# Side-chain replacements in a minibinder against a GIY-YIG nuclease family protein

The target is a GIY-YIG nuclease family protein from Bacillaceae.

Target sequence: MDKQQLKRDYKQTHTLMGVYTITNLVNSKMYVGSSMDLAKIINRHQFELKFKTHFNKDLQKEWDLYGKDNFSFQILEKIKPEEEIVLDYNDLNKYTNRIRDLEEKWHEALRADDKYVVKI

Starting binder sequence: DELEDVDEDFLEAVDGLLEYLEEGKKVQILVDKEGNPRVIITNPDGSKKYMVYELNEKERKNPLGNGYKIMKYIMRRAKENGYEIEEASEKDLQ

The two are predicted to dock like this:
Amino acid sequence: MDKQQLKRDYKQTHTLMGVYTITNLVNSKMYVGSSMDLAKIINRHQFELKFKTHFNKDLQKEWDLYGKDNFSFQILEKIKPEEEIVLDYNDLNKYTNRIRDLEEKWHEALRADDKYVVKI
Amino acid sequence: DELEDVDEDFLEAVDGLLEYLEEGKKVQILVDKEGNPRVIITNPDGSKKYMVYELNEKERKNPLGNGYKIMKYIMRRAKENGYEIEEASEKDLQ
């Protein structure tokens, strides 16, 4: 099995796109975001919060105050590419627009449901 | 000297910094006065963010010695992966 085939198989197992939340379980505050790679972005948030380099200063302060065990990471909705292989980054631009629209839909739906939700 | 008490937090920090380098960000590192490695990450647009690796309880028994060993290890791991992490000065921390 050549290295290019292994690389493509690995990439396909890690490319789930969609919308997620980080919820402060102490005060029920939700932070909504989206990503072309949900596993990567969630790991990135956990890394940045752990090492105190997160861009969102409110989330960082809450994380430091309440601790990681008081936060929940949840995927709200996933988008899987219908094609088995996505190698052309120009084709990925259409998914970028779709996940941005989906994030806004969820942000509005959560606010309409009286949730305390902000964009991350 | 080699690092002897590598833990999961340290390995995670190394992996996270390599990921930033892979994304084309500039990474600089120094050891602060308390022995904690501090990192400056510069995005392609020139904006910066700052990271600190706080020494664990065992490492703090020799903070400057262990902080320097950690910095040197991180720089070596980056070089082994084809990247360069530059040493920063305290002036770079703003």

All structures are computed models of the complex, and all binding outcomes are predictions drawn from them rather than measurements.

## Trial 1: K49A+M51S

The starting binder is the first template. On its strand 3, K49 forms a salt bridge with target E48, and M51 rests against target F47, F51 and T53. In the K49A+M51S variant, the binder's predicted hold on the target is weaker, and the template is kept.

The variant cannot be placed reliably on the target. Shortening both side chains probably removes a charge pair and nonpolar cover for the target's phenylalanines, although the two effects are not separated.

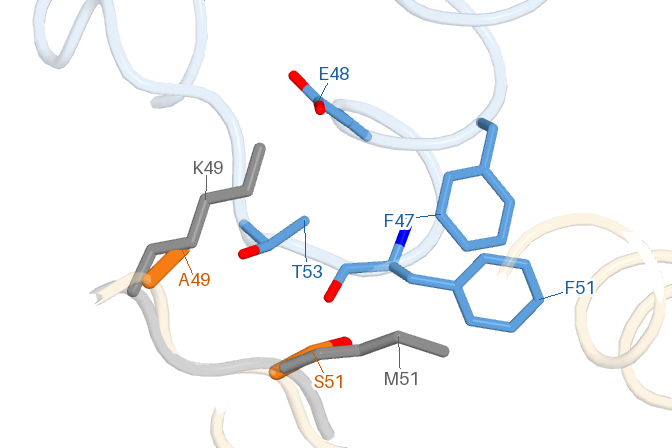
K49A+M51S overlaid on the template's pose near target F47, E48, F51 and T53, with old side chains in gray, new ones in orange and target residues in blue. In every panel, a dashed line is a polar contact in that particular model; the description keeps to bonds found in a majority of the models.

## Trial 2: K49Y+Y53Q

The binder receives K49Y+Y53Q, altering the strand 3 residues that pair with target E48 and lean on target F51, respectively. The predicted outcome for binding is a decline, so neither replacement is retained.

No dependable bound arrangement emerges. Tyrosine lacks the charge of lysine, and glutamine offers no ring to target F51, so either replacement could contribute.

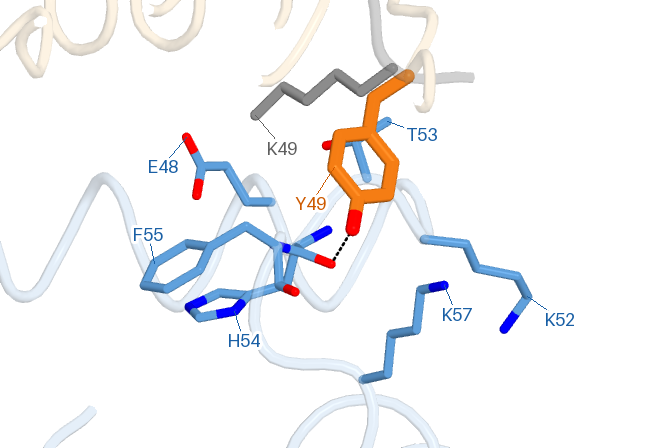
K49Y beside target E48, K52, T53, H54, F55 and K57.

## Trial 3: E19K+K49R

Binder E19, on helix 1, touches target K40 and forms a salt bridge with target R44, while binder K49 pairs with target E48. Applied to the template, E19K+K49R yields a binder predicted to be looser, and it is set aside.

The position of the variant is uncertain. K49R preserves the charge, whereas E19K puts a positive group near two basic target residues, making repulsion a plausible but unisolated cause.

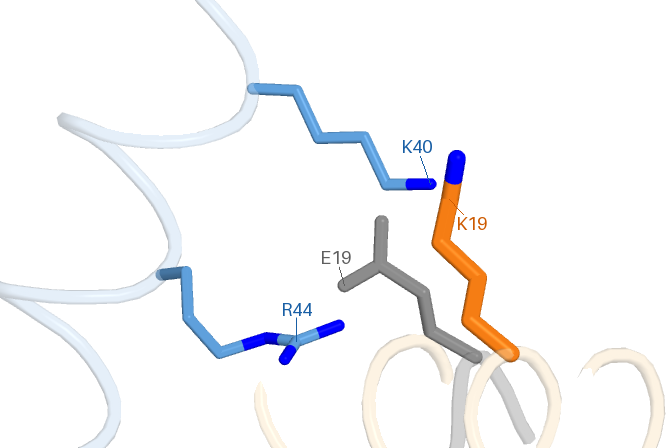
E19K overlaid on the template's pose, with target K40 and R44.

## Trial 4: D9Y+A13L

On binder helix 1, D9 forms a salt bridge with target K50 and A13 contacts target F51. As a variant of the template, D9Y+A13L is predicted to be a far stronger binder, and it becomes the new template.

Y9 now lies against target F51, and L13 reaches both F47 and F51. The binder shifts, and its Y53 loses contact with F51. Fuller burial of the two target rings probably outweighs the lost salt bridge, but this trial cannot divide the credit between the replacements.

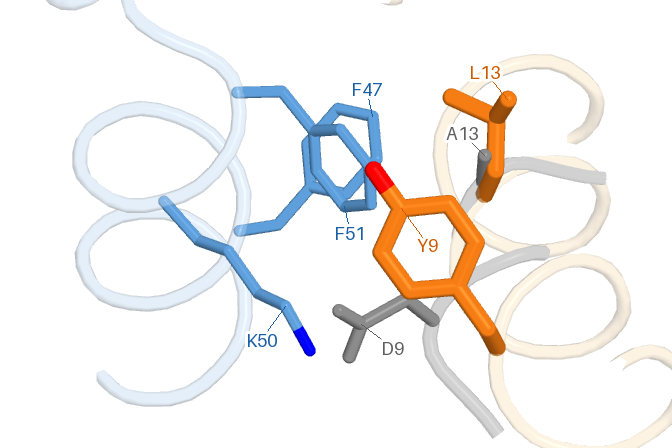
D9Y+A13L with target F47, K50 and F51.

## Trial 5: D5L+E12L

Binder D5 lies in a loop and has no lasting target contact. E12, on helix 1, touches target K50 and F51 and forms a salt bridge with K50. Predicted affinity for D5L+E12L is compromised, and the template stands.

L5 still has no steady partner, while L12 meets target Q46, F47 and K50. Binder L13 loses target F47, and binder Y50 loses its backbone hydrogen bond to target T53. With tyrosine at position 9, E12L removes the remaining salt bridge to K50, which may be costly. An exposed leucine in the loop could also contribute.

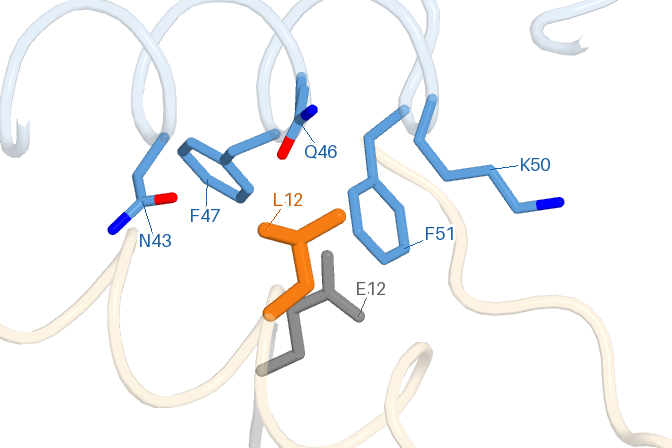
E12L among target N43, Q46, F47, K50 and F51.

## Trial 6: Y20R+M51T

Binder Y20, on helix 1, lies against target R44 and F47 and forms a hydrogen bond with E48. Binder M51 covers target F47, F51 and T53. In the Y20R+M51T variant, the modelled hold on the target is far weaker, so the template is unchanged.

The complex is too uncertain for contacts to be assigned. Both replacements probably strip nonpolar surface from around target F47, and the arginine would bring a positive charge toward target R44.

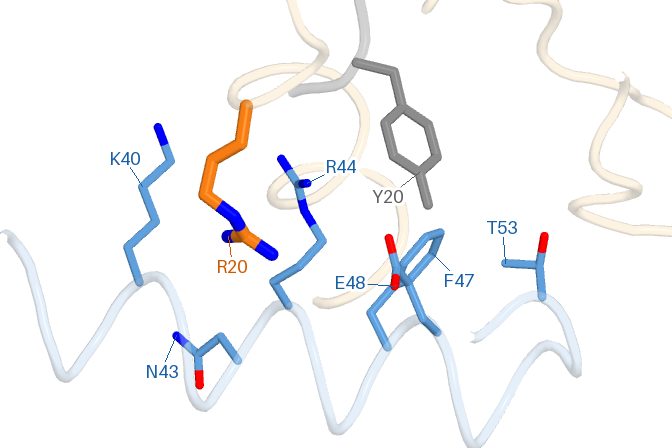
Y20R overlaid on the template's pose near target R44, F47, E48 and T53.

## Trial 7: Y9D+E12L

The replacements Y9D+E12L are made on binder helix 1, where Y9 touches target F51, and E12 touches F51 and pairs with target K50. The predicted outcome is an improvement in binding, and this variant becomes the template.

The restored D9 forms a salt bridge with target K50, while L12 settles against Q46, F47 and K50. Salt bridges also appear from binder E8 to target K68 and from binder E19 to target K40, and binder Y53 regains target F51.

The L13 contact with F47 and the Y50 hydrogen bond are lost just as in trial 5, so those losses alone are unlikely to explain the earlier decline. Leucine at 12 may work best when D9 supplies the charge for K50, although the two variants also differ at position 5.

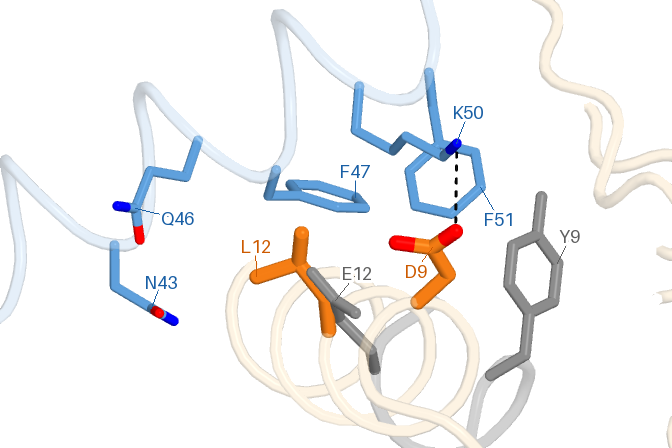
Y9D+E12L with target N43, Q46, F47, K50 and F51.

## Trial 8: L17P+Y20L

On binder helix 1, L17 only grazes target F47, whereas Y20 engages target R44, F47 and E48. Introducing L17P+Y20L yields a binder expected to be much looser, and the template is retained.

The model gives no trustworthy placement. Proline lacks the backbone amide hydrogen that a helix relies on and may distort helix 1. Leucine, for its part, cannot reproduce the tyrosine's hydrogen bond to target E48.

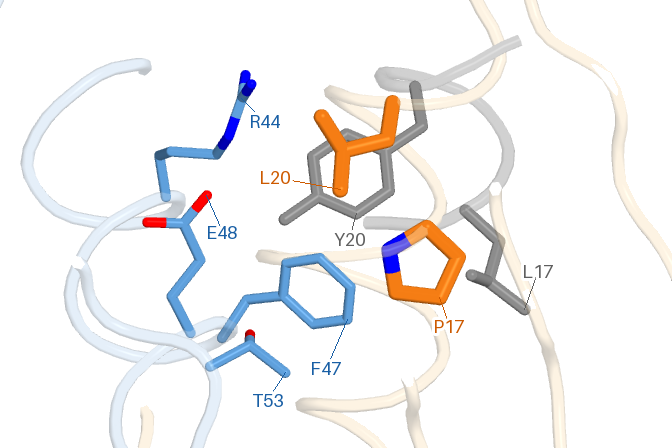
L17P+Y20L overlaid on the template's pose, with target R44, F47, E48 and T53.

## Trial 9: E19M+Y20R

Binder E19 forms salt bridges with target K40 and R44, and neighboring Y20 contacts target R44, F47 and E48. Relative to the template, E19M+Y20R is computed to be a far weaker binder and is not carried forward.

M19 still touches K40 and R44 but cannot pair with their charges. R20 stays against R44 and F47 and forms a salt bridge with E48, which binder K49 gives up. Repulsion between R20 and target R44 is a likely penalty, perhaps sharpened by the loss of the adjacent acid. This reading also fits trial 6, although neither trial tests Y20R alone.

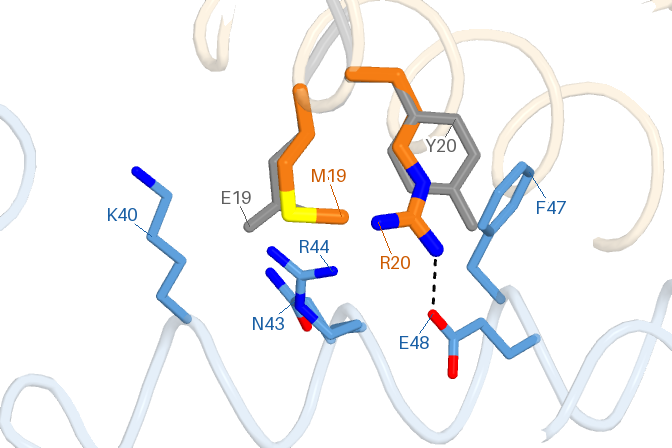
E19M+Y20R near target K40, R44, F47 and E48, with the template overlaid on the variant's pose.

## Trial 10: F10L+K49M

Binder F10, on helix 1, makes no persistent target contact. K49, on strand 3, pairs with target E48 and touches target T53. Predicted affinity for F10L+K49M is improved, and both replacements enter the template.

L10 likewise has no steady partner. M49 keeps the T53 contact without the salt bridge, binder Y20 gains a hydrogen bond to T53, and binder E19 loses its salt bridge to target K40. A positive charge at 49 thus appears dispensable, and its loss alone is unlikely to explain trials 1 and 2. Methionine may suit the surface around T53, but F10L could also act through the binder's internal packing.

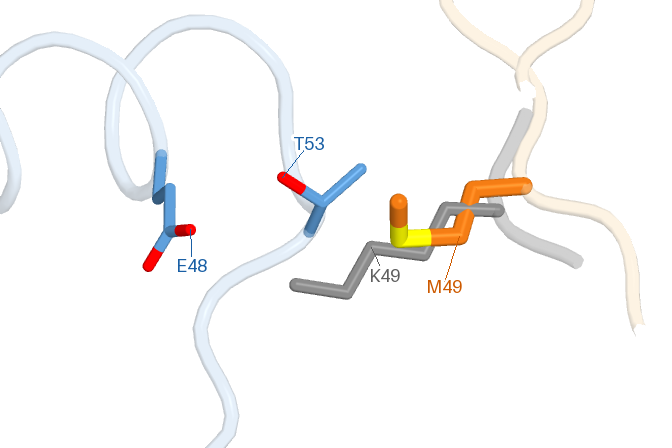
K49M beside target E48 and T53.

## Trial 11: E19W+E23Y

Binder E19 and E23, both on helix 1, form salt bridges with target R44, and E19 also touches target K40. In the E19W+E23Y variant, the predicted hold on the target is essentially unchanged, and the template stays.

W19 spreads over target R44, F47 and E48, while Y23 only brushes R44. Binder L12 gains target F51, and binder Y20 trades its packing against R44 for E48. The added packing may roughly repay the lost salt bridges.

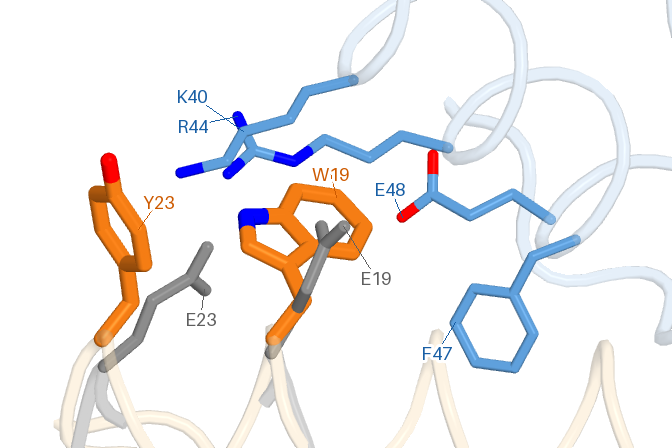
E19W+E23Y with target K40, R44, F47 and E48.

## Trial 12: D9E+L13V

Binder helix 1 receives D9E+L13V, where D9 pairs with target K50 and L13 rests on target F51. The predicted outcome is a large decline in binding, and the template is kept.

E9 preserves the salt bridge and V13 still touches F51, so the direct contacts do not explain the size of the effect. Elsewhere, binder L12 loses target K50 and binder M51 loses target T53. Valine is shorter than leucine and less favorable in helices, which may loosen the fit, but the longer acid at position 9 could also matter.

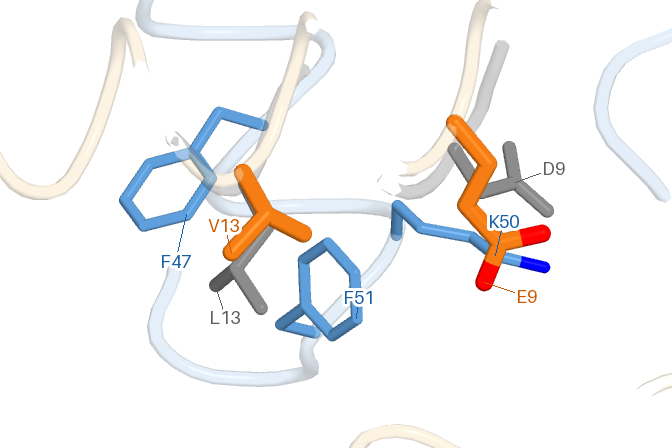
D9E+L13V near target F47, K50 and F51, with the template overlaid on the variant's pose.

## Trial 13: L13K+Y53T

Binder L13, on helix 1, and Y53, on strand 3, both press against target F51. Applied to the template, L13K+Y53T yields a far looser binder in the prediction and is not adopted.

No reliable binding geometry is obtained. A charged lysine and a small polar threonine probably dismantle the nonpolar surroundings of the target's F51 ring.

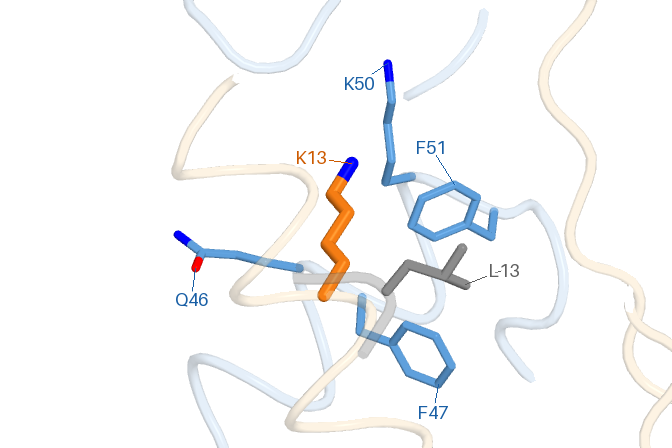
L13K overlaid on the template's pose near target Q46, F47, K50 and F51.

## Trial 14: E19D+K69R

Binder E19 touches target K40 and pairs with target R44, whereas K69, on binder helix 3, has no stable target contact. As a variant of the template, E19D+K69R is predicted to bind about equally well, so the template remains.

The shorter D19 scarcely reaches K40 and R44, R69 finds no steady partner, and binder L12 gains target F51. Together with trial 11, this suggests that the salt bridge from position 19 is not essential.

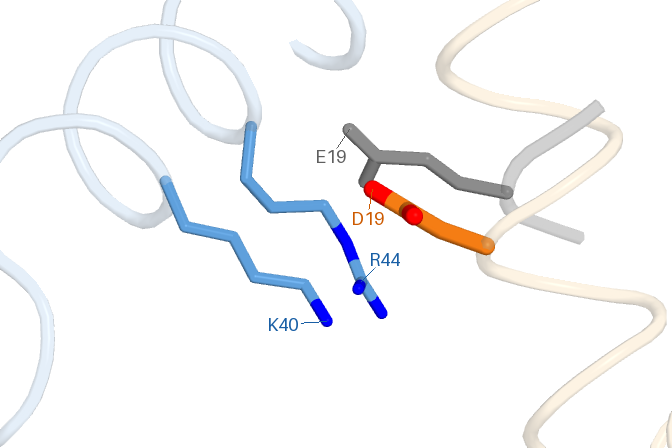
E19D beside target K40 and R44.

## Trial 15: G16F+L17I

Binder G16 and L17, on helix 1, each make only glancing contact with target F47. Predicted affinity for G16F+L17I is severely compromised, and the template is retained.

The variant has no well-defined position on the target. Glycine may leave room for target F47 to approach the helix, space that a phenylalanine would fill. A contribution from the β-branched isoleucine cannot be excluded.

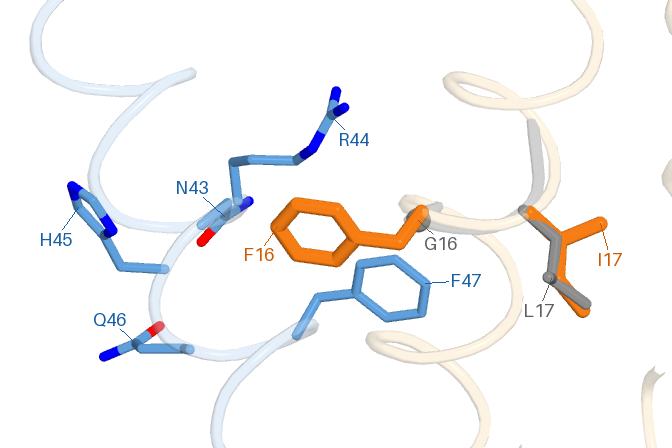
G16F+L17I overlaid on the template's pose, with target N43, R44, H45, Q46 and F47.

## Trial 16: L12K+E19N

On binder helix 1, L12 lies against target Q46, F47 and K50, while E19 touches target K40 and pairs with R44. In the L12K+E19N variant, the computed hold on the target is far weaker, and the template stands.

K12 touches K50 and sits near the like charge of target K68, while N19 makes no lasting contact. The binder shifts, so that its Y20 and M49 lose target T53 and its Y53 loses target F51. Because position 19 tolerates other replacements, lost packing and repulsion at position 12 are the likelier causes, though they are not isolated.

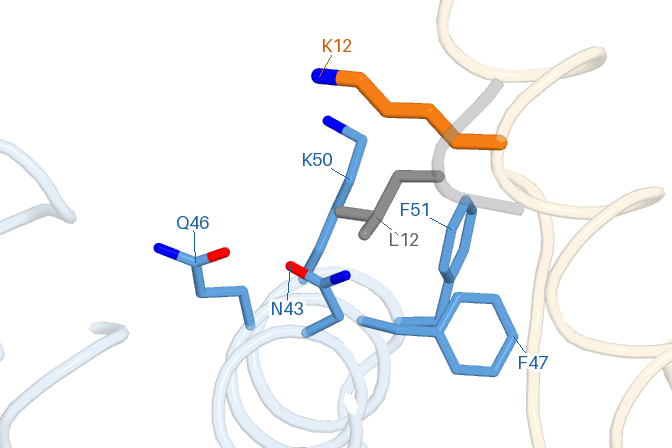
L12K among target N43, Q46, F47, K50 and F51.

## The best design and what the predictions favor

The best design is the template from trial 10. It carries F10L+E12L+A13L+K49M relative to the start, has a confidently modelled interface, and is predicted to bind far better than the starting binder.

Final binder sequence: DELEDVDEDLLLLVDGLLEYLEEGKKVQILVDKEGNPRVIITNPDGSKMYMVYELNEKERKNPLGNGYKIMKYIMRRAKENGYEIEEASEKDLQ

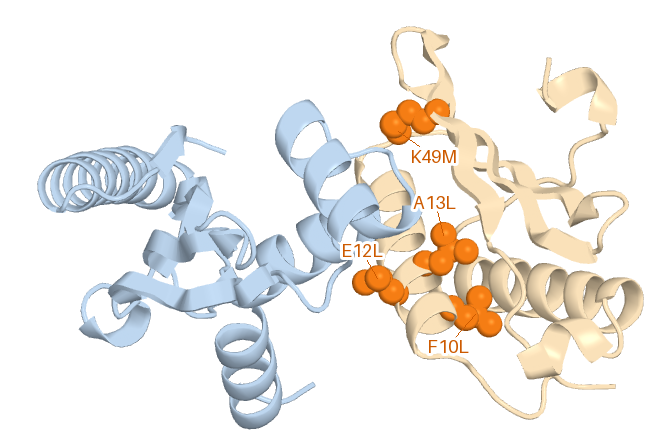
The final complex, with the target in pale blue, the binder in pale orange and the side chains of F10L+E12L+A13L+K49M as orange spheres.

The predictions favor a binder that surrounds target F47 and F51 with nonpolar and aromatic side chains: L12, L13 and Y20 from helix 1, and M51 and Y53 from strand 3. Tyrosine seems well suited to position 20, where it also forms hydrogen bonds with target E48 and T53. Binder M49 meets T53 without needing a charge, and position 16 probably needs to stay small.

At the edge of this patch, the favored design pairs binder D9 with target K50, and binder E19 and E23 with target R44. Positions 19 and 23 are more permissive, accepting an aromatic pair with little predicted change in binding.

Because replacements come in pairs, the individual warnings are inferences. The predictions disfavor variants with positive charge at binder positions 12, 13, 19 or 20, which face a target surface rich in basic residues. They also argue against small or polar side chains at 51 and 53, bulk at 16, proline within helix 1, and the seemingly conservative D9E+L13V.